The target was the transposon Tn10 TetD protein from Bacillota.

Target sequence: MDLLKDMNTAMKYIEENLTNEIDFKVVARLAHCSEYHFKRMFSFLAGISLSEYIRRRRLSLAAFELHKSNVKVIDIALKCKRQIVPTY

Starting antibody Fv, numbered sequentially along each chain: VH: EVQLVQSGAEVKKPGESLKISCKGSGYDFANLWLGWVRQMPGKGLEWMGMILPDDSITRYSPSFQGQVTISADKSITTAYLQWSSLKASDTAMYYCARGLSPKDKDGKVPWGQGTLVTVSS VL: DIVMTQTPLSSPVTLGQPASISCRSSQSLVSSIGINLLSWLQQRPGQPPRLLIYKASNRASGVPDRFSGSGAGTDFTLKISRVEAEDVGVYYCMQERKVPRTFGGGTKVEIK

Predicted complex (target, then binder):
């Protein structure tokens, strides 16, 4: 029962594959839950859908191939939430 | 059946604009990355960039950033490669190619047939 | 950028004999889940490239089993166990681990 650990592992895979096609069967396997449960859990924790998170991350990387580094996945999700709120 | 069909060959003069196309069919065009590859006469393959059509998110090779524009119209499942002012050095074969998909059985990844662009005075 | 180095540049082969093509990357192509994001492409004379091998060792649909891919990390090999006339062409490795995607310089396989 390492819910946050499993989620961070799955999110690391997603972050690593923003410029590739993401296989959500792999995401589910890494998170030890179904695709539906993972997407629902992400939406609850992050306050945005997983697909919207992925979209905004892809836009951010396209703008500036740069800035990633050592930031934890949770911190990135919180930054995306702040960006959504002002844009909306 | 997954297919990428490109527009026909082009003969142009330096300074002219050009927009070539790549029409995808048989797959979820909007949600898979589609790339453009240049092959100059007698040379190898060069990755130019790619687009994710749903949001028109583009990534460019540094060598091509600012030199070409990659775009897509997902309503007609068509991607484009565009020059505002052609140079003789743009003479090449141009291919579109789609990235791998988890839904592709046995790794069927399509390449377009190519569009020959000739730029000469 | 990840530099992809192919050797040899040219591989003349007697019909029915094996061919071996090497591809080396300047950075590891392995993902966090152990997948090597390396593809091999074949370009027959006058044709567009086609996918032969993906994820280092998986044959694409319709590719004969005389083609095999191996390797991991930074060192990869494409082997053709018995070269046939239809195998003449240029072979490229390509990495999809990072943007920009990069190709090897190509290896021309021809019958001597």
């Amino acid at each position: 029962m390492d819910l946050l650990k499993d989620m961070n592992t799955a999110m690391k895979y997603i972050e690593e594959n923003l410029t590739n096609e993401i296989d959500f069967k792999v995401v589910a396997r890494l998170a030890h839950c179904s695709e539906y449960h993972f997407k629902r859990m992400f939406s609850f924790l992050a306050g945005i859908s997983l697909s919207e998170y992925i979209r905004r991350r892809r836009l951010s990387l396209a703008a500036f191939e740069l800035h990633k580094s050592n930031v934890k996945v949770i911190d990135i999700a919180l930054k995306c939430k702040r960006q959504i709120v002002p844009t909306y | 059946e997954v297919q990428l069909v490109q527009s026909g060959a082009e003969v142009k003069k330096p300074g002219e604009s050009l927009k070539i196309s790549c029409k995808g069919s048989g797959y979820d065009f909007a949600n898979l990355w589609l790339g453009w590859v240049r092959q100059m006469p007698g040379k190898g393959l060069e990755w130019m960039g790619m687009i994710l059509p749903d949001d028109s998110i583009t990534r460019y090779s540094p060598s091509f950033q600012g030199q070409v524009t990659i775009s897509a119209d997902k309503s007609i499942t068509t991607a484009y490669l565009q020059w505002s002012s052609l140079k003789a050095s743009d003479t090449a074969m141009y291919y579109c190619a789609r990235g791998l998909s988890p839904k592709d059985k046995d790794g069927k990844v399509p390449w377009g047939q190519g569009t020959l662009v000739t730029v000469s005075s | 950028d990840i530099v992809m180095t192919q050797t040899p540049l040219s591989s003349p082969v007697t019909l029915g004999q094996p061919a071996s093509i090497s591809c080396r990357s300047s950075q590891s192509l392995v993902s966090s889940i152990g997948i090597n994001l390396l593809s091999w492409l074949q370009q027959r004379p006058g044709q567009p490239p086609r996918l032969l091998i993906y994820k280092a060792s998986n044959r694409a649909s319709g590719v004969p089993d005389r083609f095999s891919g191996s390797g991991a990390g930074t060192d990869f090999t494409l082997k053709i166990s018995r070269v046939e006339a239809e195998d003449v062409g240029v072979y490229y490795c390509m990495q999809e681990r990072k943007v920009p995607r990069t190709f090897g310089g190509g290896t021309k396989v021809e019958i001597k």

All structures and binding outcomes here were computed, and none was measured.

## Candidate 1: a leucine and three arginines

Under heavy-chain L32R/R59N with light-chain R97N/R101L, binding was predicted to be strongly disfavoured. In the starting baseline, heavy-chain Leu32 and Arg59 rested against target Glu21 and Ala62. Light-chain Arg97 formed a salt bridge with target Glu16, and light-chain Arg101 hydrogen-bonded to target Asn20 and the Thr19 backbone. The variant could not be placed reliably, and no single swap could be blamed.

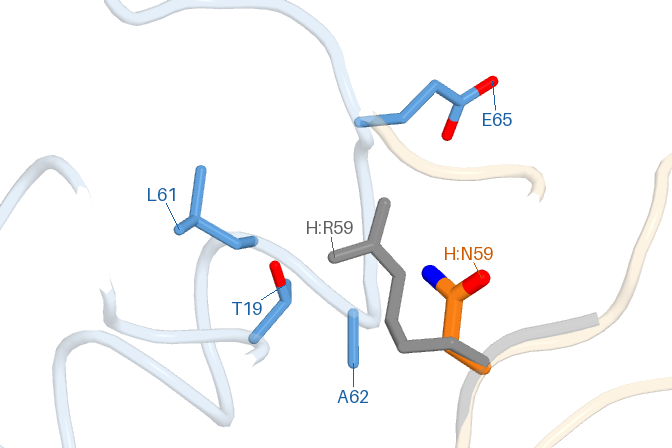
Heavy-chain R59N is overlaid on the baseline pose, with the old side chain gray, the new one orange, and target Thr19, Leu61, Ala62 and Glu65 blue. Here and below, any dashes link polar atoms that lie close in one sampled model; some don't hold up in repeat predictions, and the text doesn't count them.

## Candidate 2: light-chain rings

Grafting light-chain S32H/V99Y onto the baseline greatly loosened its predicted grip. Ser32 had hydrogen-bonded to target Glu16 through both backbone and side chain, while Val99 lay against target Thr19. No dependable complex emerged, perhaps because one or both sites lacked room for a ring.

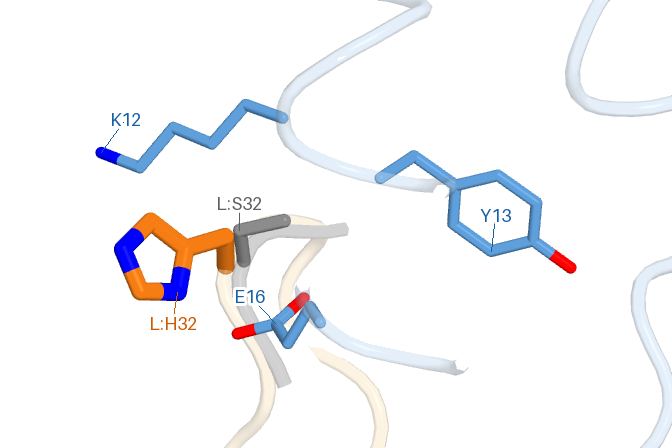
Light-chain S32H is laid onto the baseline pose beside target Lys12, Tyr13 and Glu16.

## Candidate 3: proline in CDR-L3

Light-chain R101P was modelled alone and appeared to impair binding severely, leaving no trustworthy pose. Proline could not donate the hydrogen bonds that arginine had made to target Asn20 and the Thr19 backbone, and it may also have distorted the loop.

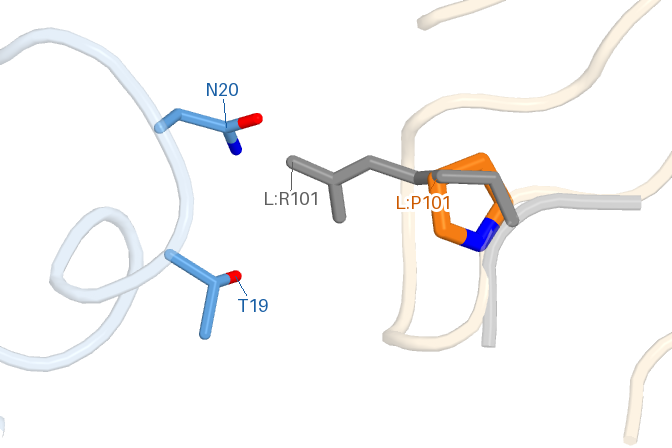
Light-chain R101P is superimposed on the baseline pose near target Thr19 and Asn20.

## Candidate 4: tyrosine in CDR-H3

With heavy-chain L100Y, the antibody was expected to bind about equally well. Both leucine and tyrosine only grazed target Glu21, so the ring apparently found nothing more to engage. Leucine stayed.

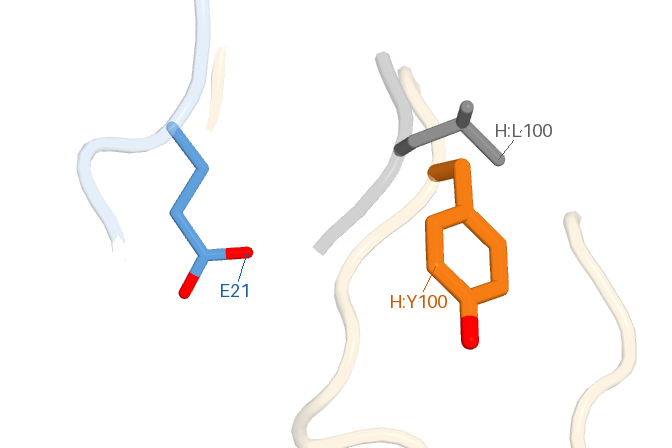
Heavy-chain L100Y is shown with target Glu21.

## Candidate 5: swaps across four loops

Under heavy-chain W33Y/I57T/G99R with light-chain S31N, the computed interaction was heavily disfavoured. Heavy-chain Trp33 had covered target Thr19 and Asn20 and hydrogen-bonded to the latter's backbone, while heavy-chain Ile57 lay against target Arg58 and Leu59. The other two positions had made little or no contact. Lost packing was a plausible cause, but without a reliable pose, crowding by the new arginine could not be excluded.

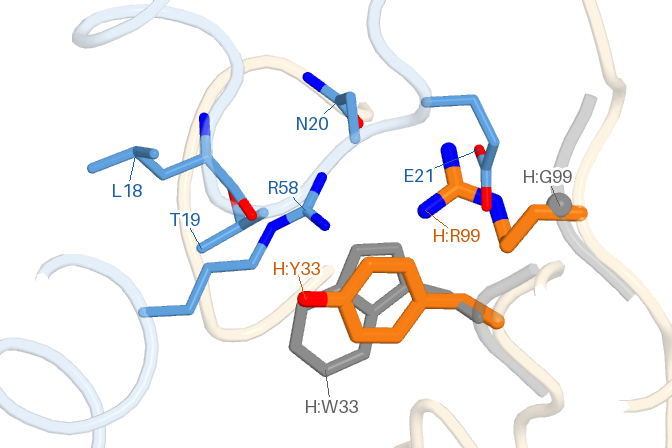
Heavy-chain W33Y/G99R is overlaid on the baseline pose beside target Leu18 through Glu21 and Arg58.

## Candidate 6: tryptophan in CDR-H2

Introducing heavy-chain I57W sharply weakened the baseline's predicted hold. Isoleucine had fitted against Arg58 and Leu59 on a target helix. The variant had no convincing bound arrangement, suggesting that the indole was too bulky there.

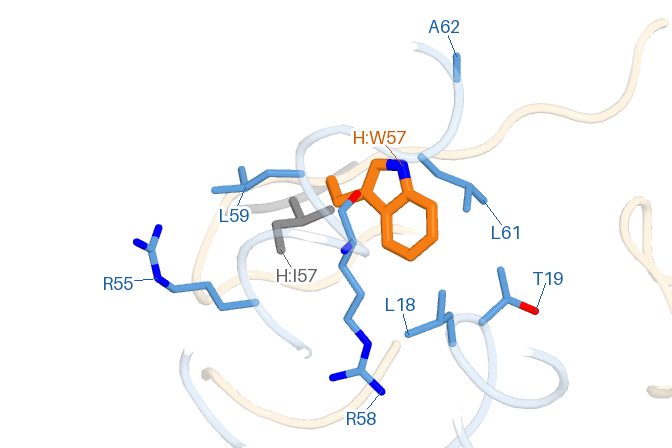
Heavy-chain I57W is shown among target residues including Arg55, Arg58, Leu59 and Ala62.

## Candidate 7: CDR-H2 and CDR-L1

Heavy-chain L52P/R59Q was modelled with light-chain S31Q/S32D and appeared to damage binding badly. Heavy-chain Leu52 and Arg59 had contacted target Arg58 and Ala62. Light-chain Ser31 had skimmed target Glu16, to which light-chain Ser32 hydrogen-bonded. Aspartate might have repelled that glutamate, or proline bent CDR-H2, but no reliable structure was available to tell.

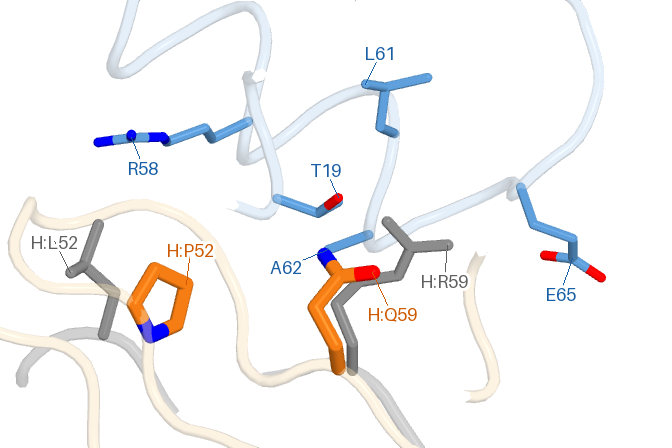
Heavy-chain L52P/R59Q is laid onto the baseline pose near target Thr19, Arg58, Leu61, Ala62 and Glu65.

## Candidate 8: serine in CDR-H1

With heavy-chain L32S, the antibody was predicted to bind far better. Leucine had merely leaned on target Glu21, whereas serine hydrogen-bonded to it. A small hydroxyl probably suited this acidic loop residue better than a hydrocarbon did. Light-chain Ile33 also gained contact with target Val26, and this candidate became the baseline.

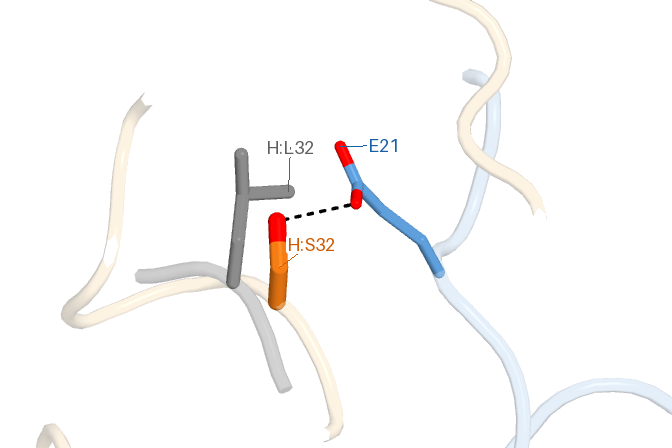
Heavy-chain L32S is shown beside target Glu21.

## Candidate 9: basic residues and an alanine

Under heavy-chain S32K/K103R with light-chain V99A/R101K, predicted binding was strongly disfavoured. Heavy-chain Lys32 replaced serine's hydrogen bond to target Glu21 with packing and a salt bridge, while heavy-chain position 103 lost its faint contact there. Light-chain Ala99 still met target Thr19, light-chain Lys101 kept arginine's hydrogen bonds, and light-chain Glu96 gained a backbone bond to target Asn20. These contacts did not explain the decline.

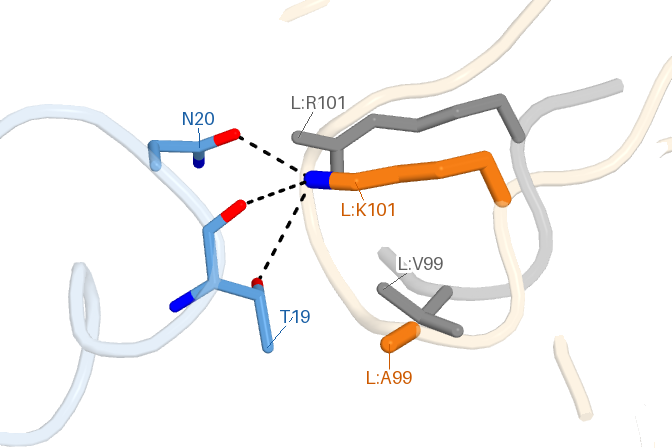
Light-chain V99A/R101K is shown with target Thr19 and Asn20.

## Candidate 10: serine in CDR-H2

Grafting heavy-chain M50S onto the baseline greatly loosened its modelled grip. Methionine had pressed against target Thr19, which serine did not reach. Heavy-chain Arg59 picked up contact with that threonine, but apparently could not replace the long nonpolar side chain.

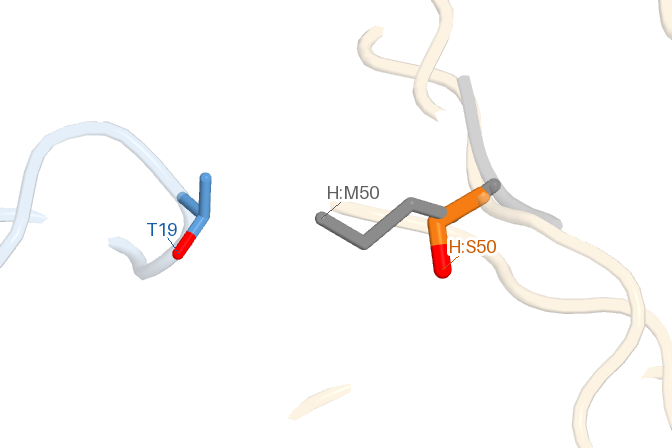
Heavy-chain M50S is shown near target Thr19.

## Candidate 11: conservative CDR-L1 swaps

Light-chain S31T/I33V was modelled next and appeared to enhance binding, becoming the baseline. Thr31, like serine, only brushed target Glu16, and Val33 kept target Tyr13 and Leu30 but lost Val26. Elsewhere in the light chain, Ser32 gained contact with target Lys12, Arg101 added a hydrogen bond to target Thr19, and Arg97 lost packing against target Glu16. The benefit may have come from this resettling, with neither swap isolated.

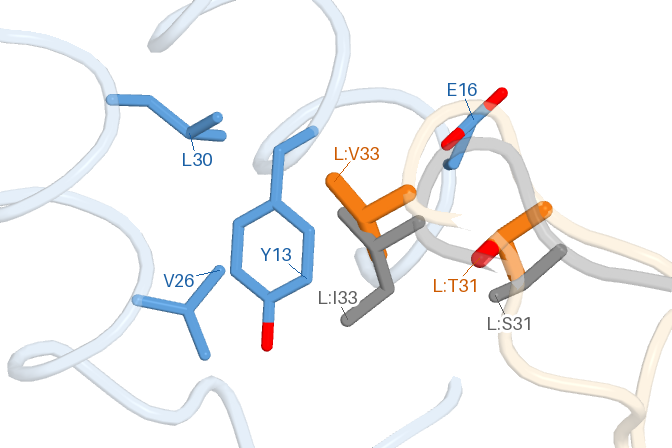
Light-chain S31T/I33V is shown with target Tyr13, Glu16, Val26 and Leu30.

## Candidate 12: arginine in CDR-L1

With light-chain L37R, the antibody was expected to bind worse. Leucine had scarcely reached target Asn20, and arginine formed a hydrogen bond to target Asn17. That bond perhaps failed to repay the cost of accommodating a long, charged side chain.

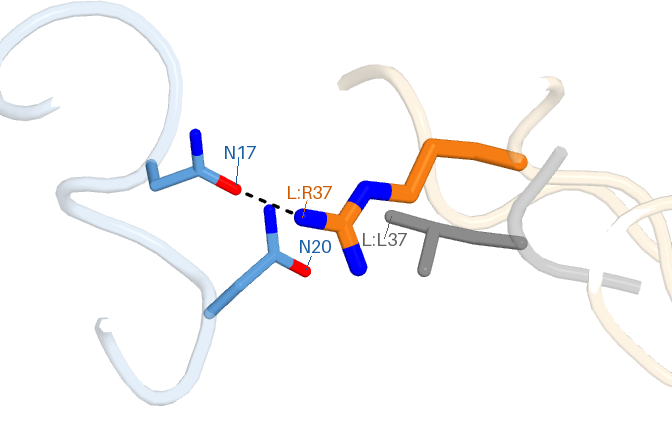
Light-chain L37R is shown beside target Asn17 and Asn20.

## Candidate 13: all three heavy-chain loops

Under heavy-chain S32T/R59T/S101N/K103V, the computed interaction was much less favourable. The swaps at 32 and 101 removed both serines' hydrogen bonds to target Glu21, and Thr59 gave up target Ala62, only grazing Glu65. The pose shifted, Val103 took over heavy-chain Pro102's packing against target Glu21 and Asp23, and the light-chain Glu96 backbone bonded to target Asn20. The lost serine bonds were a plausible but unproven cause.

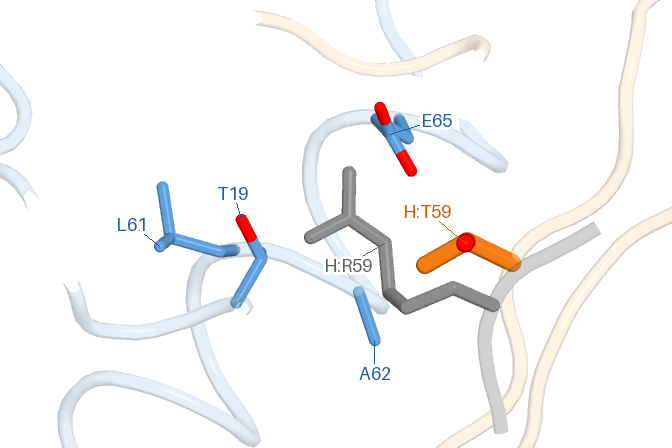
Heavy-chain R59T is shown with target Thr19, Leu61, Ala62 and Glu65.

## Candidate 14: threonine in CDR-H1

Placing heavy-chain W33T in the baseline severely weakened its predicted hold. Tryptophan had spanned target Thr19, Asn20 and Arg58 and hydrogen-bonded to the Asn20 backbone. Threonine retained only packing against Asn20, suggesting that the broad indole was needed to bridge the target's loop and helix.

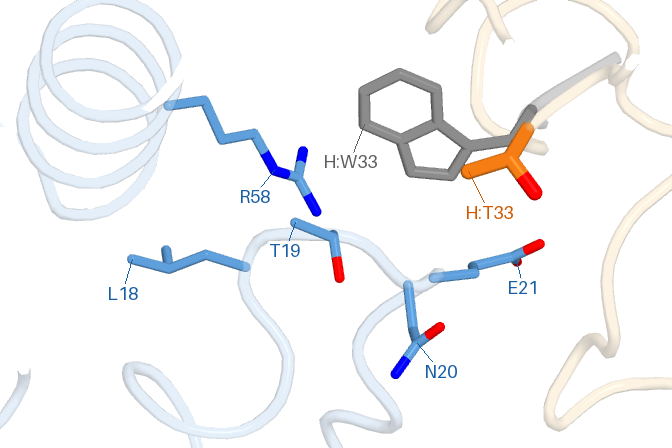
Heavy-chain W33T is shown against target Leu18 through Glu21 and Arg58.

## Candidate 15: two acidic positions

Heavy-chain D54K was modelled with light-chain E96D and appeared to leave binding about the same. Neither residue at heavy-chain position 54 steadily touched the target. Light-chain Asp96 turned a glancing contact with target Asn20 into a backbone hydrogen bond, without evident net benefit. The baseline stood.

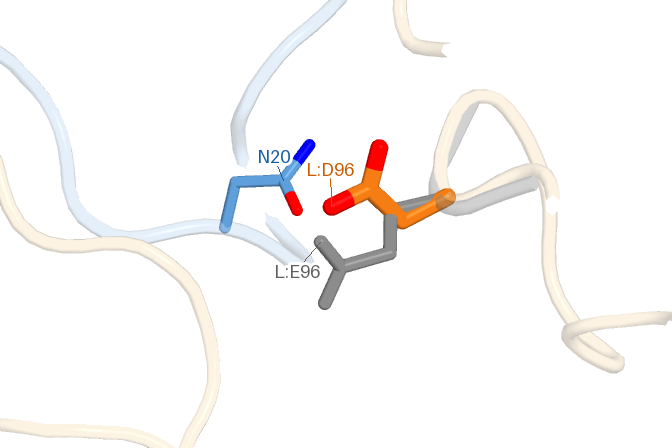
Light-chain E96D is shown near target Asn20.

## Candidate 16: charges and branched side chains

With heavy-chain N31E/D54K and light-chain V33I/I35V, the antibody was predicted to bind better, and this became the baseline. Heavy-chain position 31 still only skimmed target Glu21, and heavy-chain Lys54 now sat near the like charge of target Arg58. Light-chain Ile33 met target Tyr13 and Leu30 as valine had, while light-chain position 35 still lacked steady contact. Nothing in these contacts accounted for the gain.

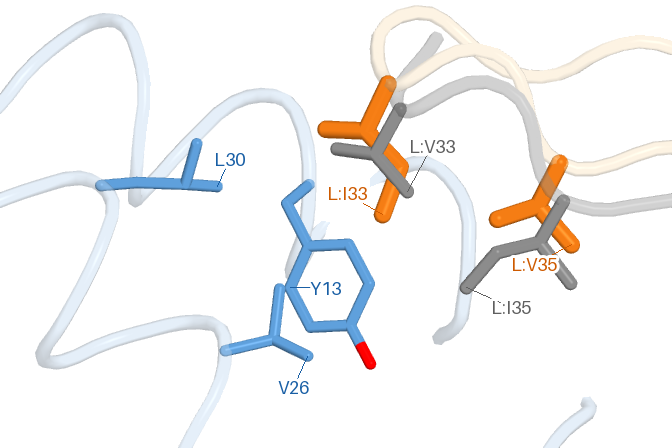
Light-chain V33I/I35V is shown with target Tyr13, Val26 and Leu30.

## Candidate 17: swaps across three loops

Under heavy-chain E31N/K54G/T58I with light-chain S32K, modelled binding was heavily disfavoured. The heavy-chain swaps removed the like charge near target Arg58 and left marginal contacts with target Glu21 and Ala62 unchanged. Light-chain Lys32 lay against target Glu16 and kept the backbone bond, but lost serine's side-chain hydrogen bond and its contact with target Lys12. That loss seemed the likeliest cause, though it was not isolated.

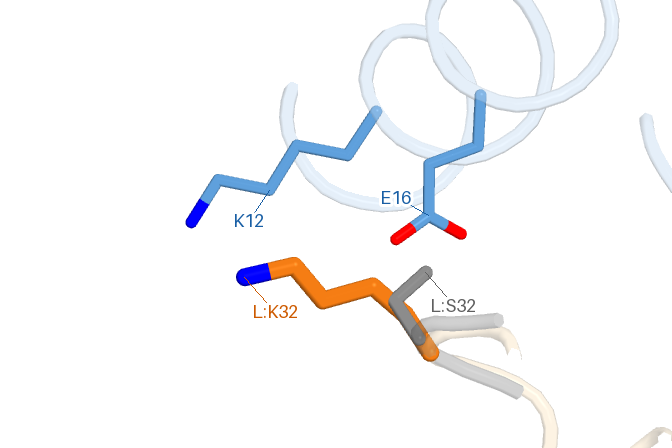
Light-chain S32K is shown beside target Lys12 and Glu16.

## Candidate 18: CDR-H1 and CDR-L3

Grafting heavy-chain E31R and light-chain R97P onto the baseline greatly loosened its predicted grip. Heavy-chain position 31 remained marginal to target Glu21, while the proline abolished the salt bridge to target Glu16. Heavy-chain Arg59 also lost target Ala62, and heavy-chain Lys54 no longer sat near target Arg58. The missing charge pair or a reshaped CDR-L3 probably contributed, but the swaps were not separated.

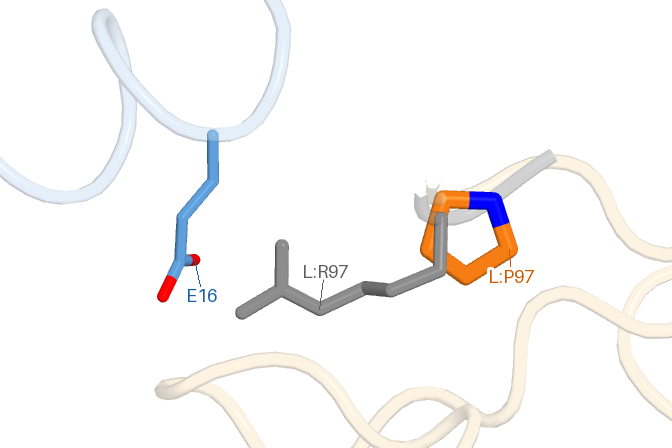
Light-chain R97P is shown with target Glu16.

## The resulting design and what the predictions favoured

Candidate 16 was the best overall and was predicted to bind far better than the start, with a confidently modelled interface. It carried heavy-chain N31E/L32S/D54K and light-chain S31T/I35V.

Final sequence: VH: EVQLVQSGAEVKKPGESLKISCKGSGYDFAESWLGWVRQMPGKGLEWMGMILPKDSITRYSPSFQGQVTISADKSITTAYLQWSSLKASDTAMYYCARGLSPKDKDGKVPWGQGTLVTVSS VL: DIVMTQTPLSSPVTLGQPASISCRSSQSLVTSIGVNLLSWLQQRPGQPPRLLIYKASNRASGVPDRFSGSGAGTDFTLKISRVEAEDVGVYYCMQERKVPRTFGGGTKVEIK

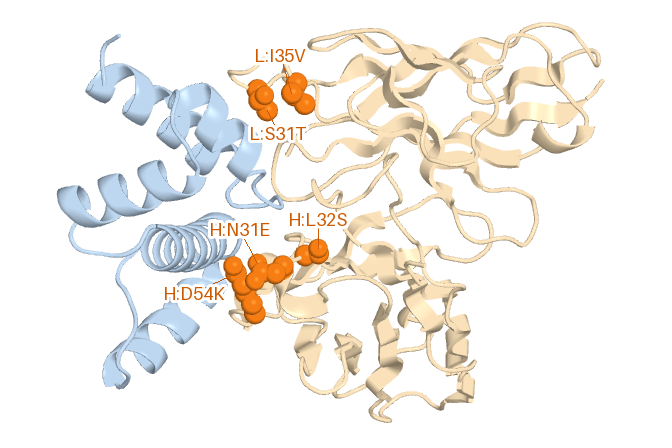
The whole final complex is shown with the target pale blue, the binder pale orange, and side chains that differ from the start as orange spheres.

The predictions favoured a binder centred on the target loop from Thr19 to Asp23. Single swaps supported a broad aromatic at heavy-chain Trp33, a long nonpolar side chain at heavy-chain Met50, and hydrogen-bond donation from light-chain Arg101, all around target Thr19 and Asn20. Target Glu21 was best served by small hydroxyls, clearly at heavy-chain Ser32 and more tentatively at Ser101, with heavy-chain Pro102 packed alongside.

On the flanking helices, the preferred designs set medium-sized aliphatic residues, heavy-chain Leu52 and Ile57, against the target's Arg58 and Leu59 patch, and heavy-chain Arg59 against target Ala62. They held target Glu16 with light-chain Ser32 and Arg97, and covered target Tyr13 and Leu30 with isoleucine or valine at light-chain position 33. Except for heavy-chain Ile57, this evidence came from combined swaps.

The predictions argued against shrinking heavy-chain Trp33 or Met50, adding a bulky ring at heavy-chain position 57, placing arginine at light-chain position 37, or replacing contacting loop residues with proline. An added hydrogen bond or salt bridge did not by itself signal better predicted binding.